# Editing a nanobody against a phage tail assembly protein

The target was a phage tail assembly protein from Gammaproteobacteria.

Target sequence: MSQASDKTPSWMTLSSDSVMVALSKPVEMNGVVCDRLTLRAPTVRDVRAASAAGVGDDEQRELMLFASLAQISTKDLESMALKDYQRLQAGYFRLVQDDEL

Starting nanobody, numbered sequentially along the chain: QVQLQESGGGLVQAGGSLRLSCAASGSISNILVYGWYRQAPGKEREFVAAISKFGSTEYRDSVKGRFTISRDNAKNTVYLQMNSLKPEDTAVYYCAATSLRGNKLRRYWGQGTQVTVSS

Predicted complex (target, then binder):
Amino acid sequence: MSQASDKTPSWMTLSSDSVMVALSKPVEMNGVVCDRLTLRAPTVRDVRAASAAGVGDDEQRELMLFASLAQISTKDLESMALKDYQRLQAGYFRLVQDDEL
Amino acid sequence: QVQLQESGGGLVQAGGSLRLSCAASGSISNILVYGWYRQAPGKEREFVAAISKFGSTEYRDSVKGRFTISRDNAKNTVYLQMNSLKPEDTAVYYCAATSLRGNKLRRYWGQGTQVTVSS
Repeated sequence: MSQASDKTPSWMTLSSDSVMVALSKPVEMNGVVCDRLTLRAPTVRDVRAASAAGVGDDEQRELMLFASLAQISTKDLESMALKDYQRLQAGYFRLVQDDEL
Repeated sequence: QVQLQESGGGLVQAGGSLRLSCAASGSISNILVYGWYRQAPGKEREFVAAISKFGSTEYRDSVKGRFTISRDNAKNTVYLQMNSLKPEDTAVYYCAATSLRGNKLRRYWGQGTQVTVSS
């Protein structure tokens, strides 16, 4: 039986508790140029904090969640190429939808 | 506990449309992602579409542009609008929810609804 839908893109490295995403355009954070970001698996605290802080719209809440999971400011995260932000979204879906142990 | 109930399946001719619904109840405040999966006879269950708590979506490549996932937070219902249906879309469609509970991810499944696309 084929499981072709389980393969990850070349720019994604998925583990049980995190996902690393290679960026097509590096970003600068704290004076350091980074060509990849890692999202850790969310905790209840992460989700609650993002929901409370992102008053007014779902896009802001997601930004705040990803910033927390990646240990990057929302301002630096907003400076990413849109393609790279979409890579983070895909990584997040894979991180939270993989089979439980 | 999360309970998921699908509806809206049926028989349709190729080129037609169907709208599936998935009503969620129970402990739904901790759901991070809703998804639709499908399983055809003799094949493994495969991903179709997902929508995050905050509205972003992902689709299997073969359904992009034809299928749309959405949700109605007031009704706690997730939808899959399926347009331009093809015989290869024939399958049992399952709603799934991924919940965060005590720092662990847990997935819940509905019972499934049959979609049959005749040529």

Every structure and effect on binding here was predicted by computer rather than measured.

## Mutant 1: Lys53→Leu

Lys53→Leu, in the nanobody's CDR2, was expected to hurt binding. Lysine had rested against target Val47, whereas the leucine mutant could not be placed reliably. Leucine normally suits a valine neighbour, so lysine's reach or charge may have mattered. The starting design remained the incumbent.

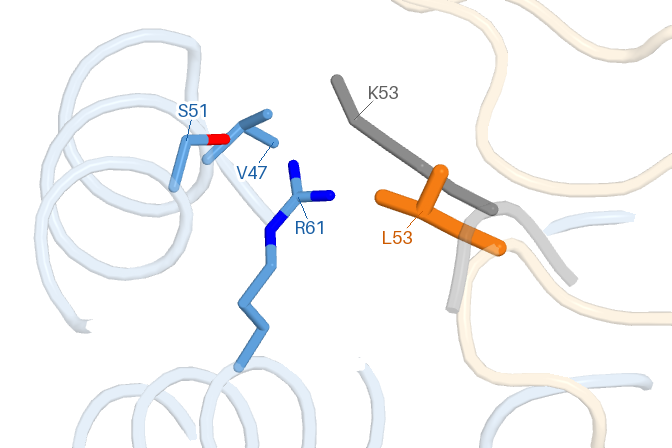
Lys53→Leu with the old side chain in gray, the new one in orange, and target Val47, Ser51 and Arg61 in blue. Each close-up shows one of several predicted models, with close polar atoms joined by dashes; only those that persist from model to model count as bonds in the text.

## Mutant 2: Leu100→Ile

In CDR3, Leu100→Ile came out level with the incumbent and was not kept. Both isomers lay against target Thr43 and Val44, suggesting that this patch accepted either hydrophobic shape.

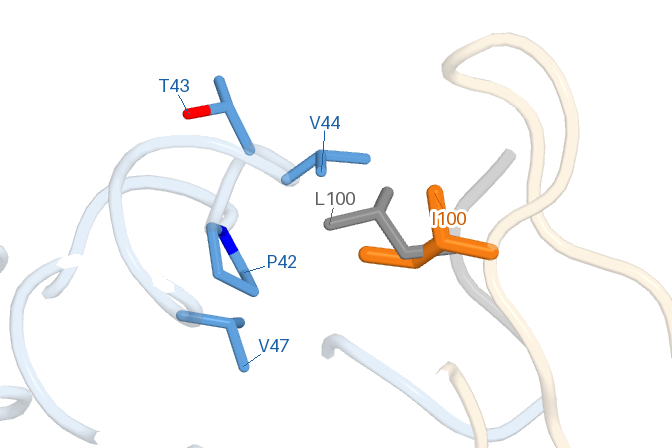
Leu100→Ile beside target Pro42, Thr43, Val44 and Val47.

## Mutant 3: Glu58→His

Glu58→His in CDR2 made little difference to the prediction, so glutamate stayed. Histidine met target Ala90 and Phe93 just as glutamate had, and the negative charge appeared dispensable against these nonpolar partners.

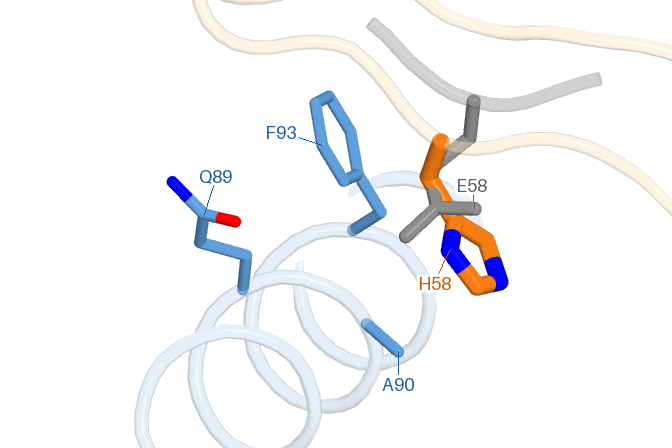
Glu58→His with target Gln89, Ala90 and Phe93.

## Mutant 4: Ser56→Thr

With Ser56→Thr, the design came out behind the incumbent in the prediction. This CDR2 serine had formed a hydrogen bond to target Glu62. Threonine kept a hydroxyl but gave no dependable binding geometry, perhaps because its extra methyl group crowded the site.

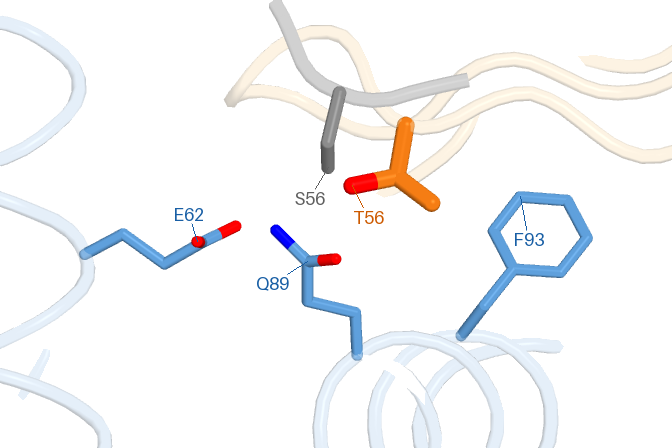
Ser56→Thr near target Glu62, Gln89 and Phe93.

## Mutant 5: Leu105→Asp

The CDR3 edit Leu105→Asp was expected to hurt and was dropped. Leucine had made a hydrophobic contact with target Val96, and with aspartate the nanobody's placement became uncertain. Burying a carboxylate against valine would probably cost hydration without supplying a polar partner.

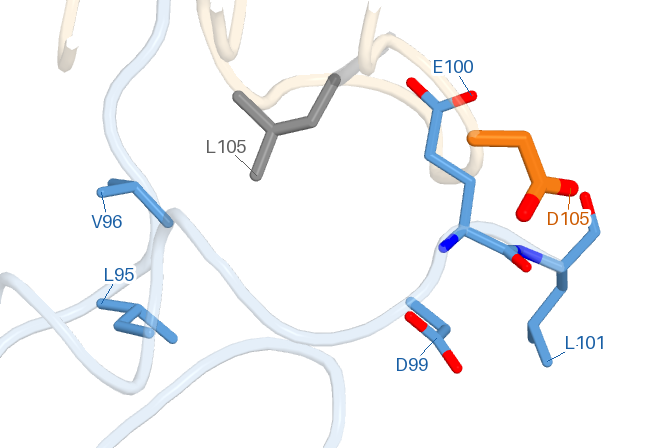
Leu105→Asp laid onto the earlier design's pose, with target Leu95, Val96, Asp99, Glu100 and Leu101.

## Mutant 6: Arg106→Tyr

Arg106→Tyr, also in CDR3, fell behind the incumbent in the prediction. Arginine had no consistent partner on the target, yet the tyrosine mutant could not be positioned with confidence. The contacts did not explain this result.

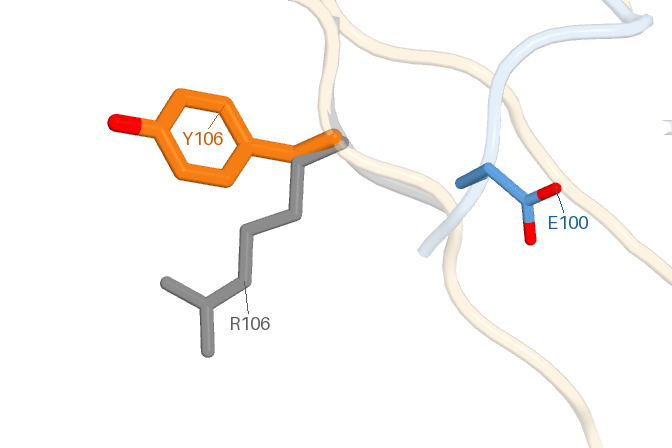
Arg106→Tyr shown with target Glu100.

## Mutant 7: Asn30→Leu

Asn30→Leu in CDR1 came out far ahead in the prediction and became the incumbent. Asparagine had made no lasting contact, while leucine settled against target Val44 and Val47. Covering these helical valines with a nonpolar side chain plausibly extended the hydrophobic interface.

Contacts shifted elsewhere too. Binder Asn103 in CDR3 gained a contact with target Thr43 and a hydrogen bond to the backbone of target Val44, while binder Glu58 lost touch with target Ala90. Some of the benefit may therefore have been indirect.

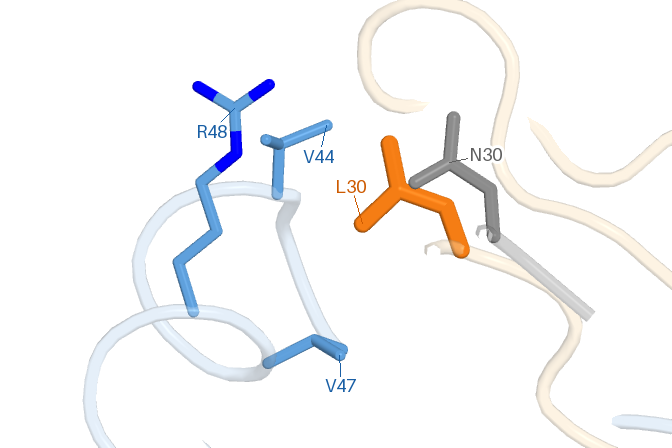
Asn30→Leu alongside target Val44, Val47 and Arg48.

## Mutant 8: Lys53→Leu

On the incumbent carrying Leu30, Lys53→Leu was expected to hurt badly. Lysine had still been leaning on target Val47, and replacing it again left the binding mode unresolved. Binder Leu30 touched the same valine but apparently could not compensate.

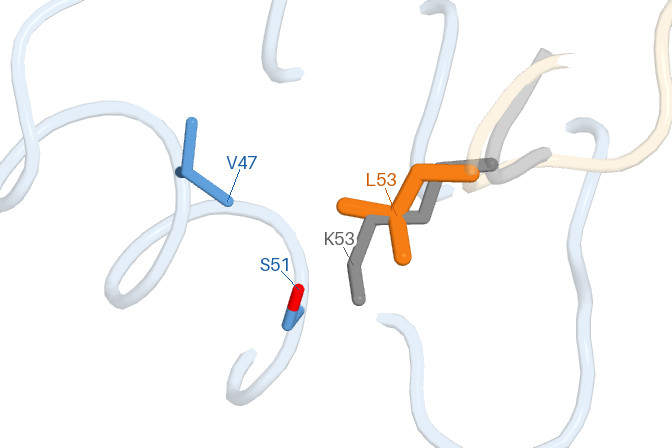
Lys53→Leu with target Val47 and Ser51.

## Mutant 9: Gly102→Leu

The prediction put Gly102→Leu far behind the incumbent. This CDR3 glycine had only grazed target Val44, and leucine found no stable contact. Meanwhile, binder Leu100 lost a contact with target Val47, and binder Asn103 lost one with target Thr43. Glycine's small size or backbone freedom may have let the loop seat those neighbours.

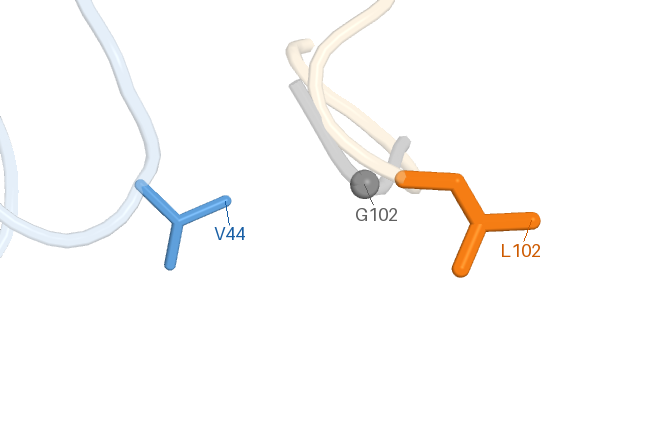
Gly102→Leu shown with target Val44.

## Mutant 10: Ser52→Tyr

Ser52→Tyr in CDR2 was expected to hurt greatly and was discarded. Serine had sat against target Phe93, but tyrosine yielded no convincing complex. Aromatic rings can pair well, though there was probably too little room for another ring here.

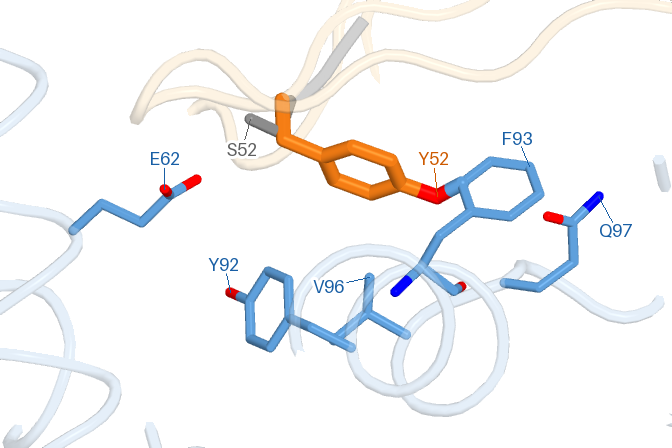
Ser52→Tyr among target Glu62, Tyr92, Phe93, Val96 and Gln97.

## Mutant 11: Phe54→Ile

Phe54→Ile left the design far behind in the prediction. In the incumbent, this CDR2 ring nestled among target Ala50, Ser51, Asp58, Arg61, Glu62 and Leu65, while the mutant had no trustworthy placement. Hydrophobicity alone seemed insufficient, as a shorter, branched side chain would struggle to span the same helical surface.

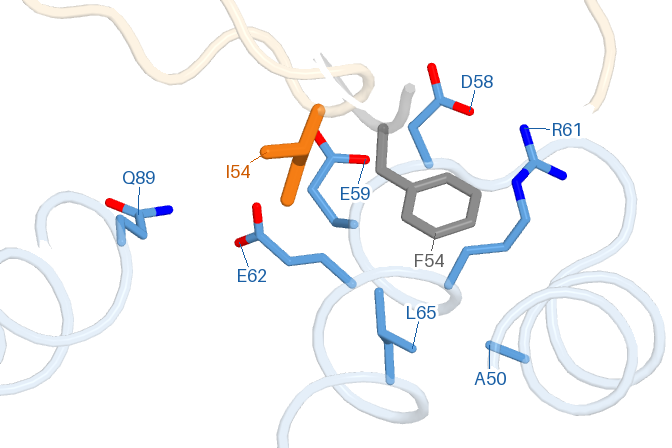
Phe54→Ile with target Ala50, Asp58, Glu59, Arg61, Glu62, Leu65 and Gln89.

## Mutant 12: Val33→Gln and Ser52→Trp

Together, Val33→Gln and Ser52→Trp were expected to hurt severely, and neither was kept. Val33 in CDR1 had touched target Phe93, Val96 and Gln97, and binder Ser52 had shared that phenylalanine. The mutant's position on the target was uncertain. Added polarity at 33 or bulk at 52 could have been responsible, but the pair did not separate them.

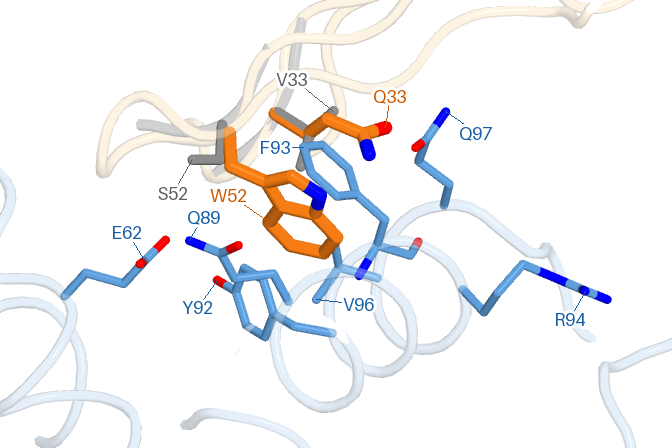
Val33→Gln and Ser52→Trp laid onto the earlier design's pose, with target Glu62, Gln89, Tyr92, Phe93, Arg94, Val96 and Gln97.

## Mutant 13: Ser29→Asp and Thr98→Val

Ser29→Asp with Thr98→Val was expected to help, and both joined Leu30 in the new incumbent. Position 29 in CDR1 had no regular target contact before or after. In CDR3, threonine had brushed target Val96, and valine lightly touched both Val96 and Gln97. Replacing a hydroxyl with a methyl may have suited the neighbouring valine, but such faint contacts explained little, and neither edit could be credited alone.

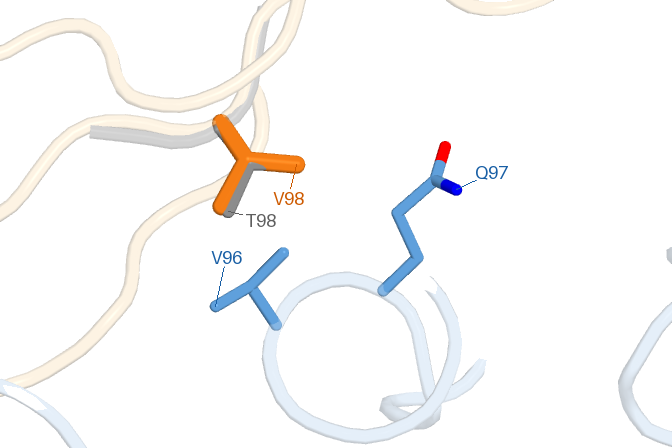
Thr98→Val beside target Val96 and Gln97.

## Mutant 14: Lys53→Leu and Glu58→Asp

Combining Lys53→Leu and Glu58→Asp in CDR2 put the mutant far behind the incumbent in the prediction. Lysine's packing against target Val47 gave way to glancing contacts with target Val47, Ser51 and Asp58. At binder position 58, aspartate retained glutamate's contact with target Phe93. The earlier results made leucine the likelier cause, although a cost from the shorter acid could not be excluded.

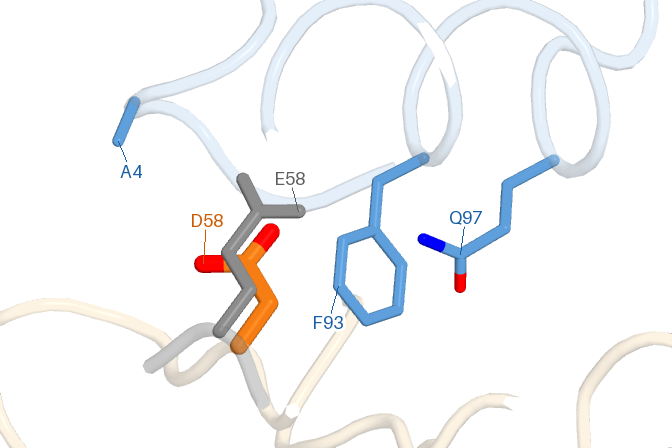
Glu58→Asp with target Ala4, Phe93 and Gln97.

## Mutant 15: Ser56→Trp and Tyr59→Leu

The CDR2 pair Ser56→Trp and Tyr59→Leu was expected to hurt a great deal, so the incumbent stood. Serine had hydrogen-bonded to target Glu62 and touched Phe93. Tryptophan lay across target Gln89, Ala90 and Phe93 without that bond, and binder position 59 had no consistent contact in either form.

Binder Lys53 also lost its contact with target Val47, as did binder Phe54 with target Ala50. The large ring may have displaced the loop, though the edit at 59 could also have altered its support.

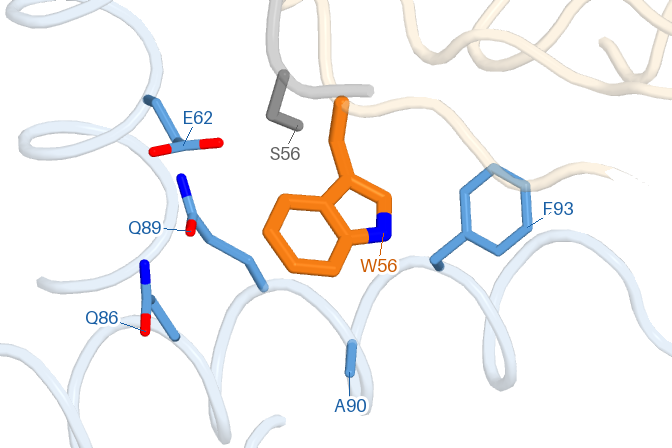
Ser56→Trp near target Glu62, Gln86, Gln89, Ala90 and Phe93.

## Mutant 16: Ser52→Thr and Lys104→Val

Ser52→Thr plus Lys104→Val roughly tied with the incumbent in the prediction and was not carried forward. Threonine kept serine's contact with target Phe93 and also reached Tyr92, while neither residue at CDR3 position 104 steadily engaged the target. Position 52 thus seemed to tolerate a modest enlargement, unless the edits had offset each other.

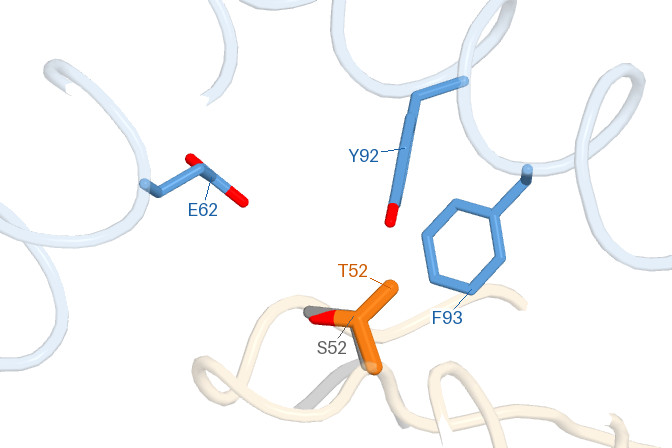
Ser52→Thr with target Glu62, Tyr92 and Phe93.

## Mutant 17: Phe54→Asn

Phe54→Asn came out far behind the incumbent in the prediction. The ring had contacted target Ala50, Ser51, Asp58, Arg61, Glu62 and Leu65, and with asparagine no reliable arrangement emerged. Several of those partners are charged, but their carbon segments also offer packing surface. Taken with the isoleucine result, this suggested a need for a broad, flat side chain.

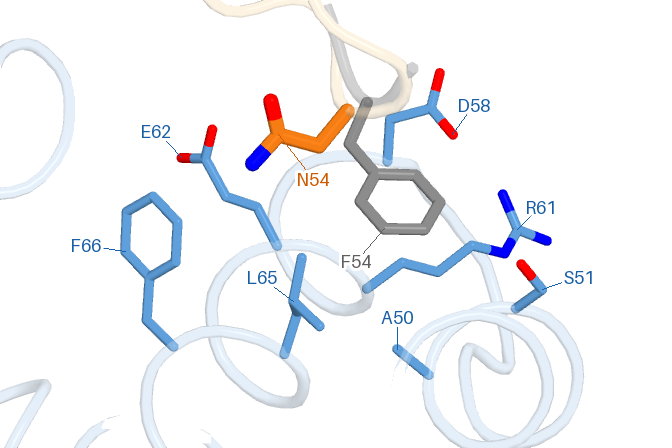
Phe54→Asn laid onto the earlier design's pose, with target Ala50, Ser51, Asp58, Arg61, Glu62, Leu65 and Phe66.

## The final design: Ser29→Asp, Asn30→Leu and Thr98→Val

Mutant 13 was the best design overall, carrying Ser29→Asp, Asn30→Leu and Thr98→Val. It came out far ahead of the starting nanobody in the prediction, and its interface was modelled with moderate confidence.

Final sequence: QVQLQESGGGLVQAGGSLRLSCAASGSIDLILVYGWYRQAPGKEREFVAAISKFGSTEYRDSVKGRFTISRDNAKNTVYLQMNSLKPEDTAVYYCAAVSLRGNKLRRYWGQGTQVTVSS

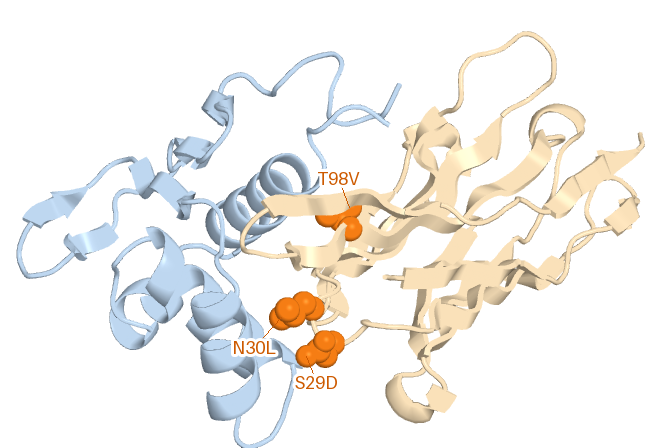
The whole final complex, with the target in pale blue, the binder in pale orange and the side chains that differ from the start as orange spheres.

## What this target wanted from a binder

The predictions favored nonpolar cover for the target's helical valines and Phe93. The clearest gain came from binder Leu30 against target Val44 and Val47. Binder Leu32 bridged target Val47 and Val96, binder Val33 met target Phe93 and Val96, and binder Leu105 also covered Val96. Leucine and isoleucine served about equally at binder position 100, while Asp29 and Val98 were favored as a pair.

In CDR2, the predictions preferred phenylalanine at 54, lysine over leucine at 53, a small residue at 52, and serine at 56 to bond with target Glu62. Position 58 accepted histidine as well as glutamate. Further modelled hydrogen bonds ran from binder Tyr37 to target Gln97, from binder Arg107 to that glutamine's backbone, and from binder Asn103 to the backbone of target Val44, though none of these binder residues was edited.

On the binder, the predictions disfavored a large ring at 52, loss of the ring at 54, threonine at 56 and aspartate at 105. They also favored keeping Gly102 and Arg106, whose replacements were costly despite little or no direct contact with the target.